User: What surface does this nanobody cover on the sigma factor 54 DNA-binding domain-containing protein from Lactobacillus johnsonii?

Target: MFPRKSISNLTQNQLERMLKDFIKLEDPQKPLSDEKLVNKFKEKEISISRRIISKYRKKLGIKNSYQRNQK

Starting nanobody: EVQLQASGGGLVQAGGSLRLSCAASGSISNYIKMAWYRQSPGKERELVAKSTGGSTEYADSVKGRFTISNDAAKNTVDLQMNSLKPEDTAVYYCNAQIKVKLKDFDATLQVWGQGTQVTVSS

Computed backbone of the complex, before any changes:
């Protein structure tokens, strides 16, 4: 068994790019809540609070999951 | 960027000893924790030993036999393994938890090294 590839450094640009990528690849009928985005970062071995995720999502002009839901 | 490199594995007879070493390469601004984990085939990775702020913790199965120690000047953490048993056979991984300072907050990263095989024969 091999360990998951880990990130050994993190910059603000990488954080923002990762956040954009998670949302770009989400199921449009089940948008990722900020809490689920926290879990996406945890899967990459990165711990960031929901508050910070929400802050950067808003900075990037990305609506919350309710507003992104395409029903 | 932090990278971890584990070394010191090999084949050893039951009752023998090995010393694993985990060296950090690159620049390190903050260590919160350094740890050794191991994984046997078909099993999940388990904590073997960790060192956090001068405190140490060991899995019950290795207490009294394994010792974790730090050398901050060399940015290494070692695992001395004595009285080895066949059930200690596994791939051993070192791990560090580091804090990365960003503009508005700190993030915590888990960094893993490549595994080193330890095989204990009877």
């Amino acid at each position: 068994m091999f360990p998951r590839k880990s990130i050994s450094n993190l910059t603000q640009n990488q954080l923002e790019r990762m956040l954009k990528d998670f949302i770009k690849l989400e199921d449009p009928q089940k948008p990722l809540s900020d809490e689920k985005l926290v879990n996406k970062f945890k899967e990459k071995e990165i711990s960031i609070s929901r508050r910070i995720i929400s802050k950067y999502r808003k900075k990037l002009g990305i609506k919350n999951s309710y507003q992104r839901n395409q029903k | 960027e932090v990278q971890l490199q584990a070394s010191g594995g090999g084949l050893v007879q039951a009752g023998g000893s090995l010393r694993l070493s985990c060296a950090a390469s690159g620049s390190i601004s903050n260590y919160i924790k350094m740890a050794w984990y191991r994984q046997s085939p078909g099993k999940e990775r388990e904590l073997v030993a960790k060192s956090t702020g001068g405190s140490t913790e060991y899995a019950d199965s290795v207490k009294g036999r394994f010792t974790i120690s730090n050398d901050a000047a060399k940015n290494t953490v070692d695992l001395q393994m004595n009285s080895l048993k066949p059930e200690d056979t596994a791939v051993y991984y070192c791990n560090a938890q580091i804090k990365v300072k960003l503009k508005d907050f700190d993030a915590t990263l888990q960094v893993w090294g490549q595994g080193t095989q330890v095989t204990v024969s009877s």

Reply: It covers two target loop segments, around S6 to T11 and E45 to I48, and a helical patch of Q12, L15, I52, K55 and Y56. The binder's CDR3 makes most contacts, helped by framework residues including E1, V2 and W112. Numbering runs sequentially along each chain, with no antibody scheme. Every structure and outcome here is a computational prediction, with no experimental measurement behind it.

User: What happens with the binder swap V111→G?

Reply: The variant is inferior by the score, so the start remains the running best. V111 rests against target S8, while the glycine version has no reliable pose. Removing the side chain may cost both packing and backbone stiffness.

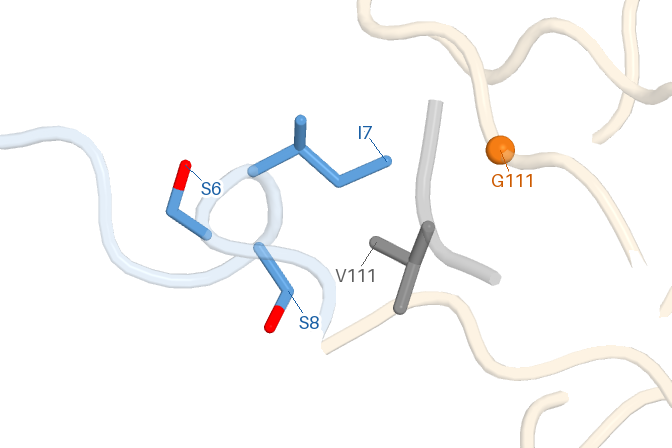
V111→G near target S6, I7 and S8, with the old side chain gray, the new residue orange and the target blue. Only one of the repeated predictions is pictured each time, with dashes for its possible hydrogen bonds; only those that persist from model to model count as bonds in the text.

User: And L109→R?

Reply: This too is inferior to the start. L109 lies against target N9, L10 and I46. With arginine the binder cannot be placed confidently, plausibly because a charge suits those greasy target side chains poorly.

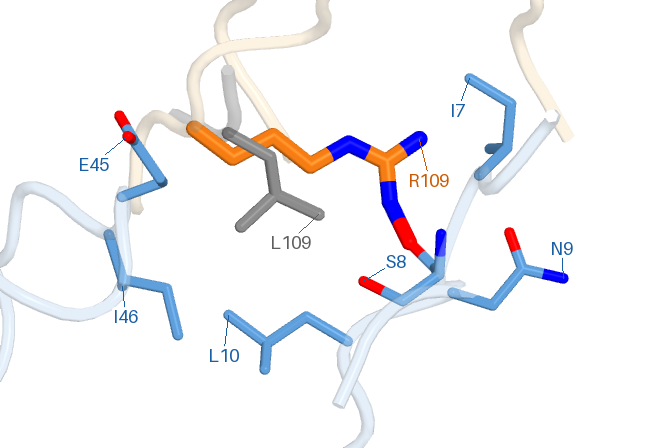
L109→R beside target N9, L10 and I46.

User: What about K99→R, K103→S and Q110→R together?

Reply: That variant is superior by the score and becomes the running best. R110 keeps the backbone hydrogen bond and packing with target E45 and adds a salt bridge. Position 103 now bonds to target Q12 through its side chain instead of its backbone, and 99 has no stable contact either way. No single swap can be credited.

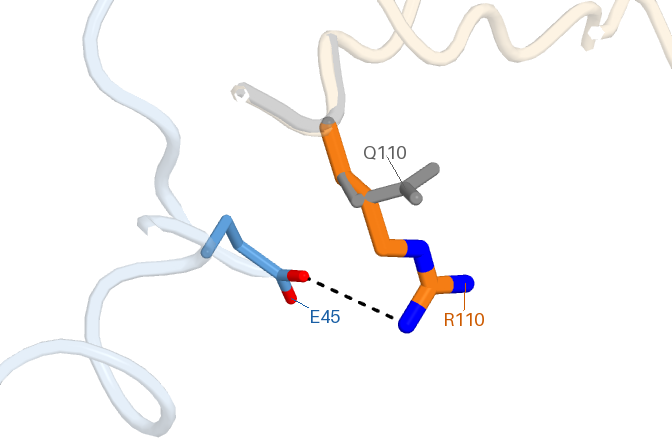
Q110→R beside target E45.

User: How do T52→S, A107→V, L109→I and R110→I fare?

Reply: They are far inferior and are dropped. Binder T52 has no lasting contact, but A107 touches target I48, L109 the L10 region and R110 E45. Isoleucine cannot form that salt bridge, though without a trustworthy pose the cause stays open.

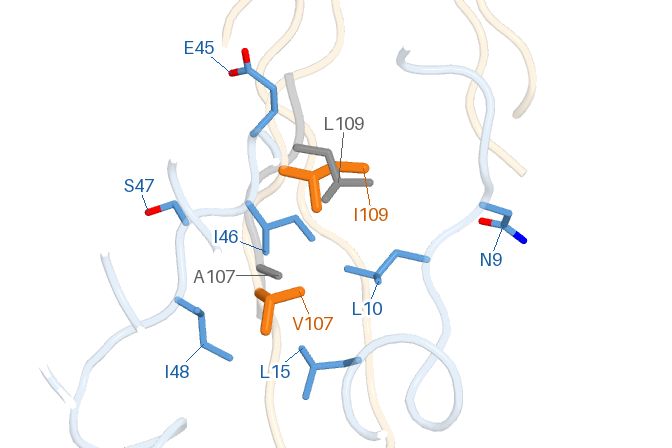
L109→I and A107→V near target L10, I46 and I48.

User: What does F105→G do?

Reply: It is about level by the score, so the running best keeps F105. The ring packs against target L15, I48, I52 and Y56, whereas glycine only grazes I52. Binder L102 trades target L10 and T11 for L15 and Y56, which may compensate for the missing ring.

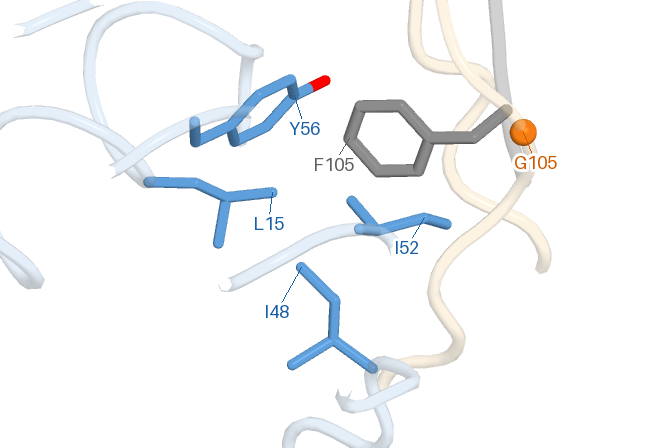
F105→G among target L15, I48, I52 and Y56.

User: And S103→H, D104→M and F105→H?

Reply: By the score, this variant is far inferior to the running best. It replaces the serine bonded to target Q12, the aspartate bonded to K55 and Y56, and the ring in the hydrophobic patch. No dependable pose emerges to show which matters.

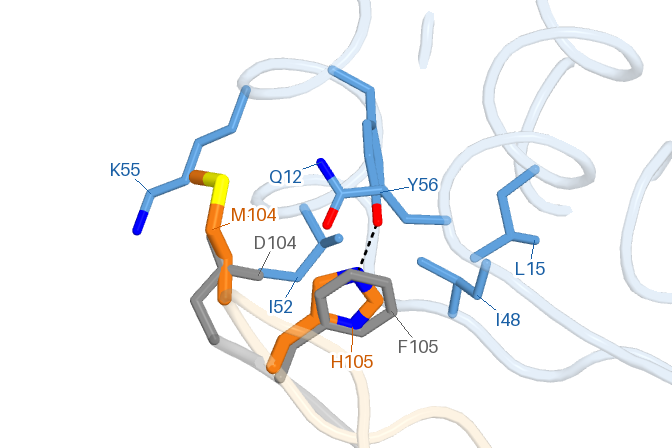
F105→H and D104→M near target L15, I52, K55 and Y56.

User: Suppose F105→G comes with A107→V?

Reply: The pair is superior, and both swaps are carried forward. Glycine again gives up the ring's packing, while V107 contacts target I48 as alanine does. Since F105→G alone is neutral, valine appears to make the difference in this setting, perhaps by filling space the ring vacates.

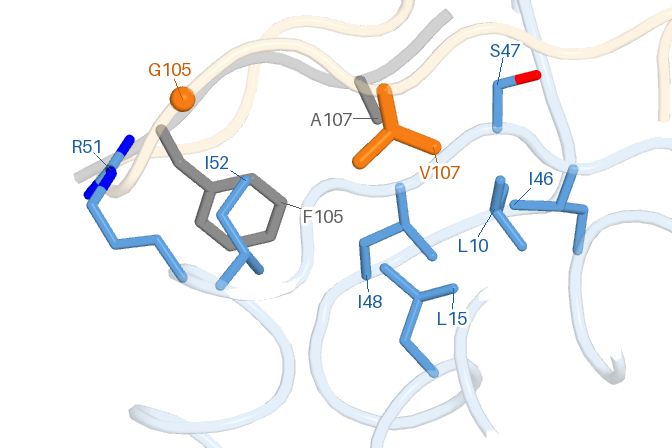
F105→G and A107→V near target L15, I48 and I52.

User: What about D104→L?

Reply: Superior by the score, it gives a new running best. Aspartate has a salt bridge to target K55 and a backbone bond to R51. Leucine loses these but packs against K55, Y56 and K59, with a backbone bond to Y56. Lysines have long hydrocarbon stems, so this charged-looking patch can plausibly reward a nonpolar partner.

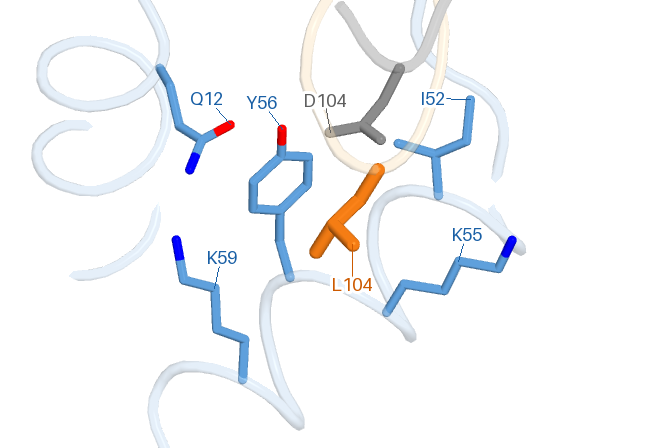
D104→L against target K55, Y56 and K59.

User: How about L102→F, S103→G, L109→I and R110→T?

Reply: The variant is inferior and is set aside. F102 adds target L10 and T11 to its contacts with Q12 and L15, but G103 loses the hydrogen bonds to Q12, and L104 its bond to Y56. I109 moves from target I7 and N9 to L10, and T110 gives up the E45 salt bridge. The lost bonds may outweigh the extra packing.

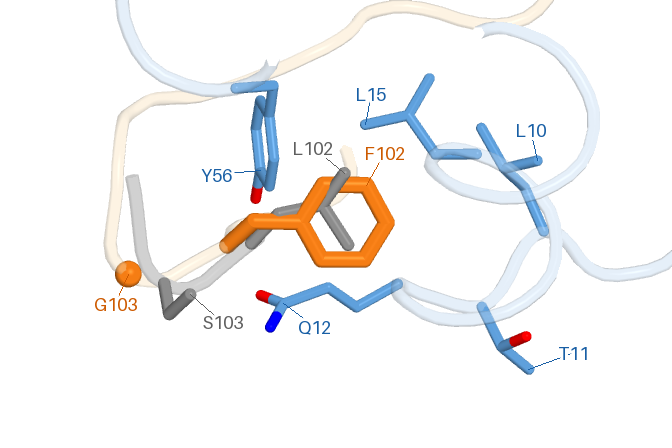
L102→F and S103→G near target L10, Q12, L15 and Y56.

User: And G105→D by itself?

Reply: That is far inferior by the score, so glycine stays. Aspartate gains a salt bridge to target R51 and packs on I52, but binder L102 loses target L15, and L104 loses K59 and its bond to Y56. A charge beside the hydrophobic patch seems to unsettle the neighbouring residues.

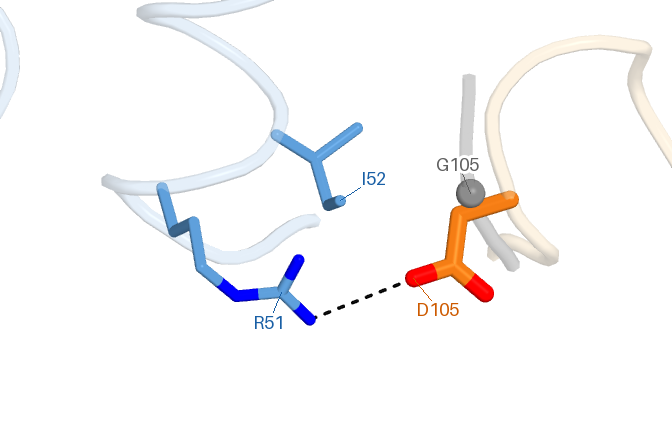
G105→D beside target R51 and I52.

User: What comes of I28→T, T52→D, L109→I and R110→T?

Reply: This variant is superior and takes over as the running best. I109 keeps target I7 and N9 and adds L10. T110 retains the backbone bond and packing with E45, so the salt bridge looks dispensable. Binder positions 28 and 52 make no steady contact. The swaps at 109 and 110 also occur in the inferior variant with F102 and G103, which casts suspicion on that pair.

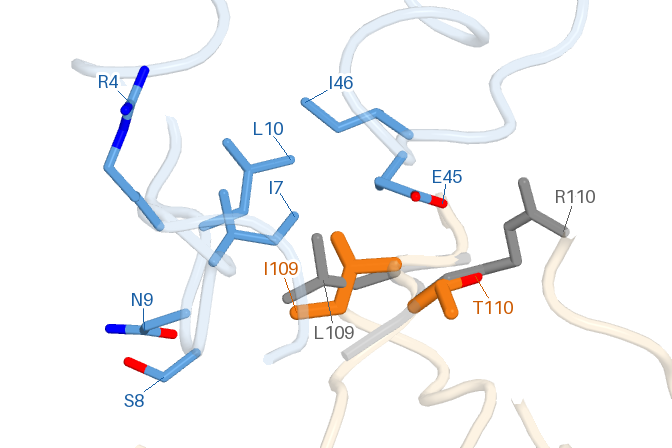
L109→I and R110→T near target I7, N9, L10 and E45.

User: What about L102→F, S103→N, L104→R and D106→E?

Reply: The score rates them far inferior. F102 again spreads onto target L10 and T11, while N103 loses serine's bonds to Q12. R104 keeps leucine's contacts but puts a positive charge by target K55 and K59, and 106 still just brushes I52. Repulsion and the lost bonds are both possible causes.

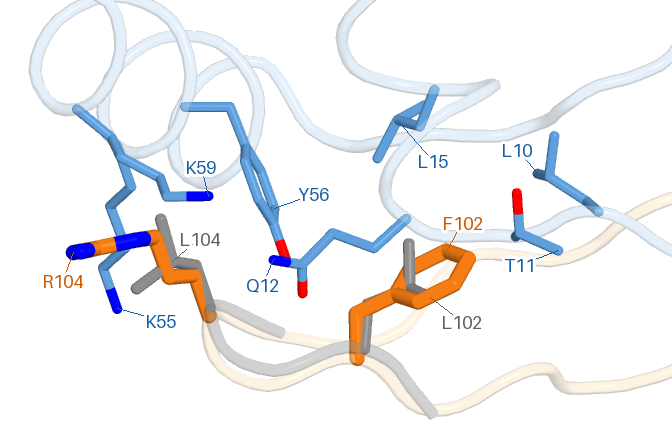
L104→R and L102→F near target Q12, L15, K55 and K59.

User: And V100→S, D106→S, I109→K and V111→S?

Reply: This set is also far inferior, and the pose shifts. K109 exchanges packing on target I7, N9 and L10 for a hydrogen bond to the S8 backbone. S100 bonds to the L10 backbone, S111 touches I7 and S106 remains marginal, while binder R45 and W112 lose target F2. As with arginine, a charge at 109 may be a poor substitute for nonpolar packing.

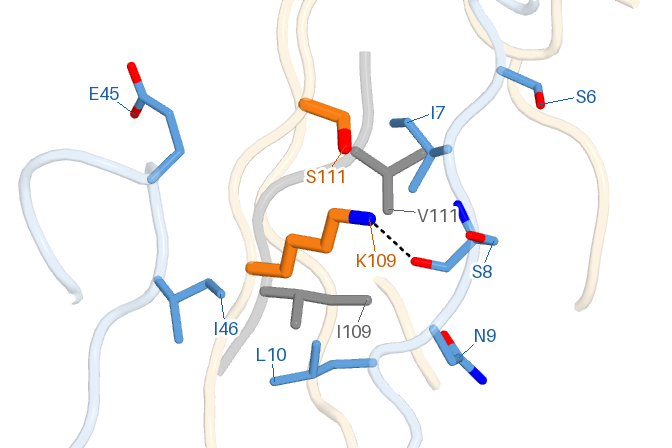
I109→K and V111→S near target I7, S8, N9 and L10.

User: How do G105→M and T110→N compare?

Reply: They are far inferior to the running best. N110 keeps threonine's contacts with target E45. M105 packs on I52, but binder L102 loses target L15 and L104 loses K59. The same losses accompany aspartate at 105, hinting that a side chain there now displaces its neighbours, though methionine is not tested alone.

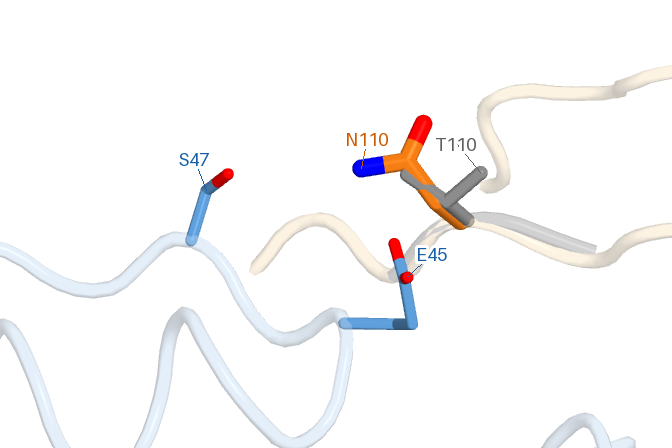
T110→N near target E45 and S47.

User: What about L102→I, L104→P and G105→I?

Reply: By the score the variant is far inferior, and it has no credible pose. The swaps replace both leucines on the target helices and the glycine by I52. Proline and beta-branched residues restrict the backbone, so the loop may be unable to keep its shape.

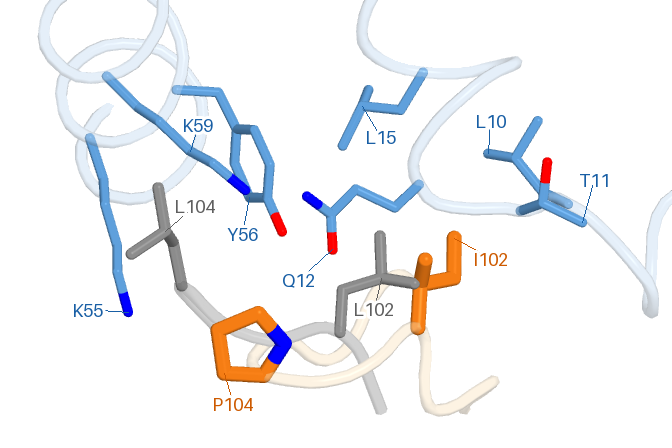
L102→I and L104→P near target Q12, L15, K55 and Y56.

User: And I98→V?

Reply: The score is essentially unchanged, and I98 stays. Neither residue makes a lasting target contact, consistent with one methyl group mattering little here.

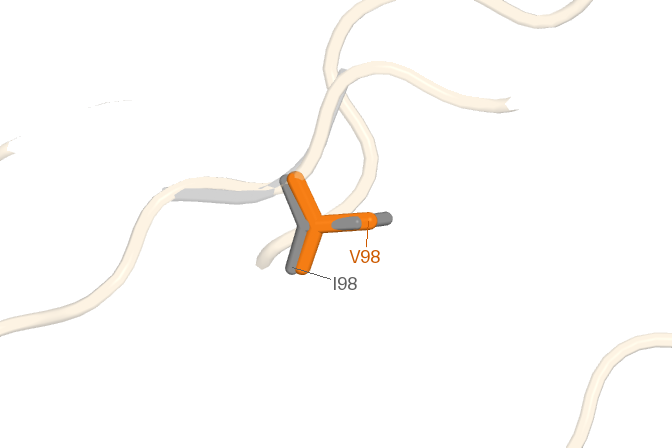
I98→V, with no target residue close enough to draw.

User: What do L102→F, G105→R, V107→I and I109→E do?

Reply: The resulting variant is far inferior, with its placement uncertain. It enlarges the residues touching target L15 and I48 and puts charges next to I52 and L10. Those charges may be costly on nonpolar surfaces, but the effects cannot be separated.

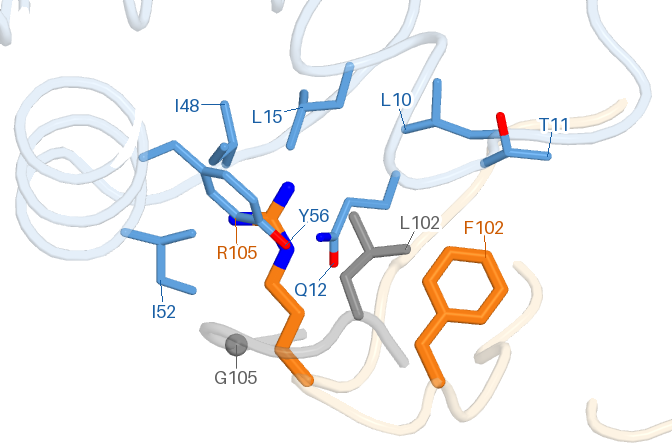
L102→F and G105→R laid onto the earlier design's pose, near target L15, I48, I52 and Y56.

User: How about Y31→I, G53→S, D106→S and T110→V?

Reply: This variant is superior by the score and becomes the running best. V110 preserves the backbone bond and packing with target E45, S106 skims I52 as aspartate does, and binder 31 and 53 have no stable contact. Elsewhere L102 gains target Y56, I109 gains I46 and W112 gains packing on S6. The fit may be snugger, but the contacts single out no swap.

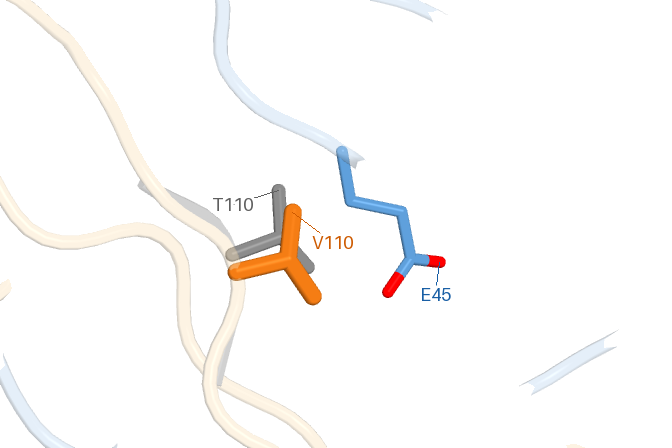
T110→V beside target E45.

User: And L102→T, S103→Y, L104→A and S106→N?

Reply: They prove far inferior and shift the pose. T102 loses target L15, Y103 replaces the Q12 hydrogen bonds with packing, A104 trades K59 for I52, and N106 stays peripheral. Binder E1 and V2 also let go of target S8. Shrinking both leucines while enlarging the serine probably reseats the loop.

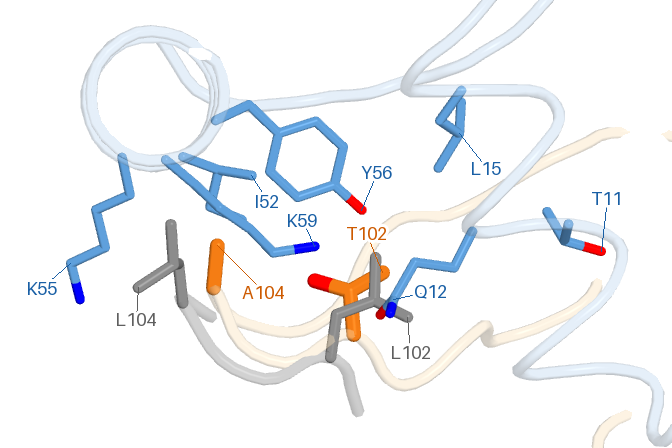
L102→T and L104→A near target Q12, L15, K55, Y56 and K59.

User: Which design is best overall?

Reply: The one that adds I31, S53, S106 and V110 to the earlier retained swaps. It is far superior to the start by the score, and its modelled interface is confident.

Its sequence: EVQLQASGGGLVQAGGSLRLSCAASGSTSNIIKMAWYRQSPGKERELVAKSDSGSTEYADSVKGRFTISNDAAKNTVDLQMNSLKPEDTAVYYCNAQIRVKLSLGSVTIVVWGQGTQVTVSS

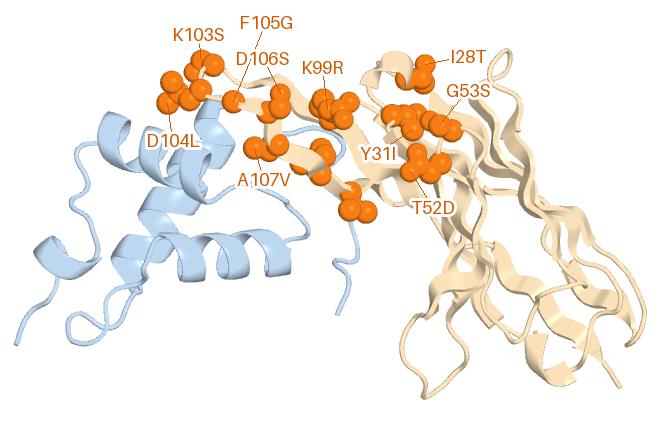
The final complex, with the target pale blue, the binder pale orange and side chains that differ from the start as orange spheres.

User: So what does this target want from a binder?

Reply: The predictions favor a largely nonpolar CDR3 held by hydrogen bonds. On the target helices, that means binder L102 against Q12, L15 and Y56, a small polar S103 bonding to Q12, and L104 across K55, Y56 and K59. Glycine at 105 works together with V107, which covers target I48.

Along the target loops, they favor an aliphatic side chain at binder 109 against I7, N9, L10 and I46, and valine at 111 against S8. Binder 108 and 110 pair their backbones with target S47 and E45, and 110 needs no charge. Framework V2 and W112 hold the target's N-terminal segment through S8 and S6.

They disfavor positive charge at 109, aspartate at 105 and glycine at 111. Variants that replace L102 or S103, or add a side chain back at 105, also fare poorly, though mostly with other swaps alongside. A salt bridge is not worth pursuing here if it costs the surrounding packing.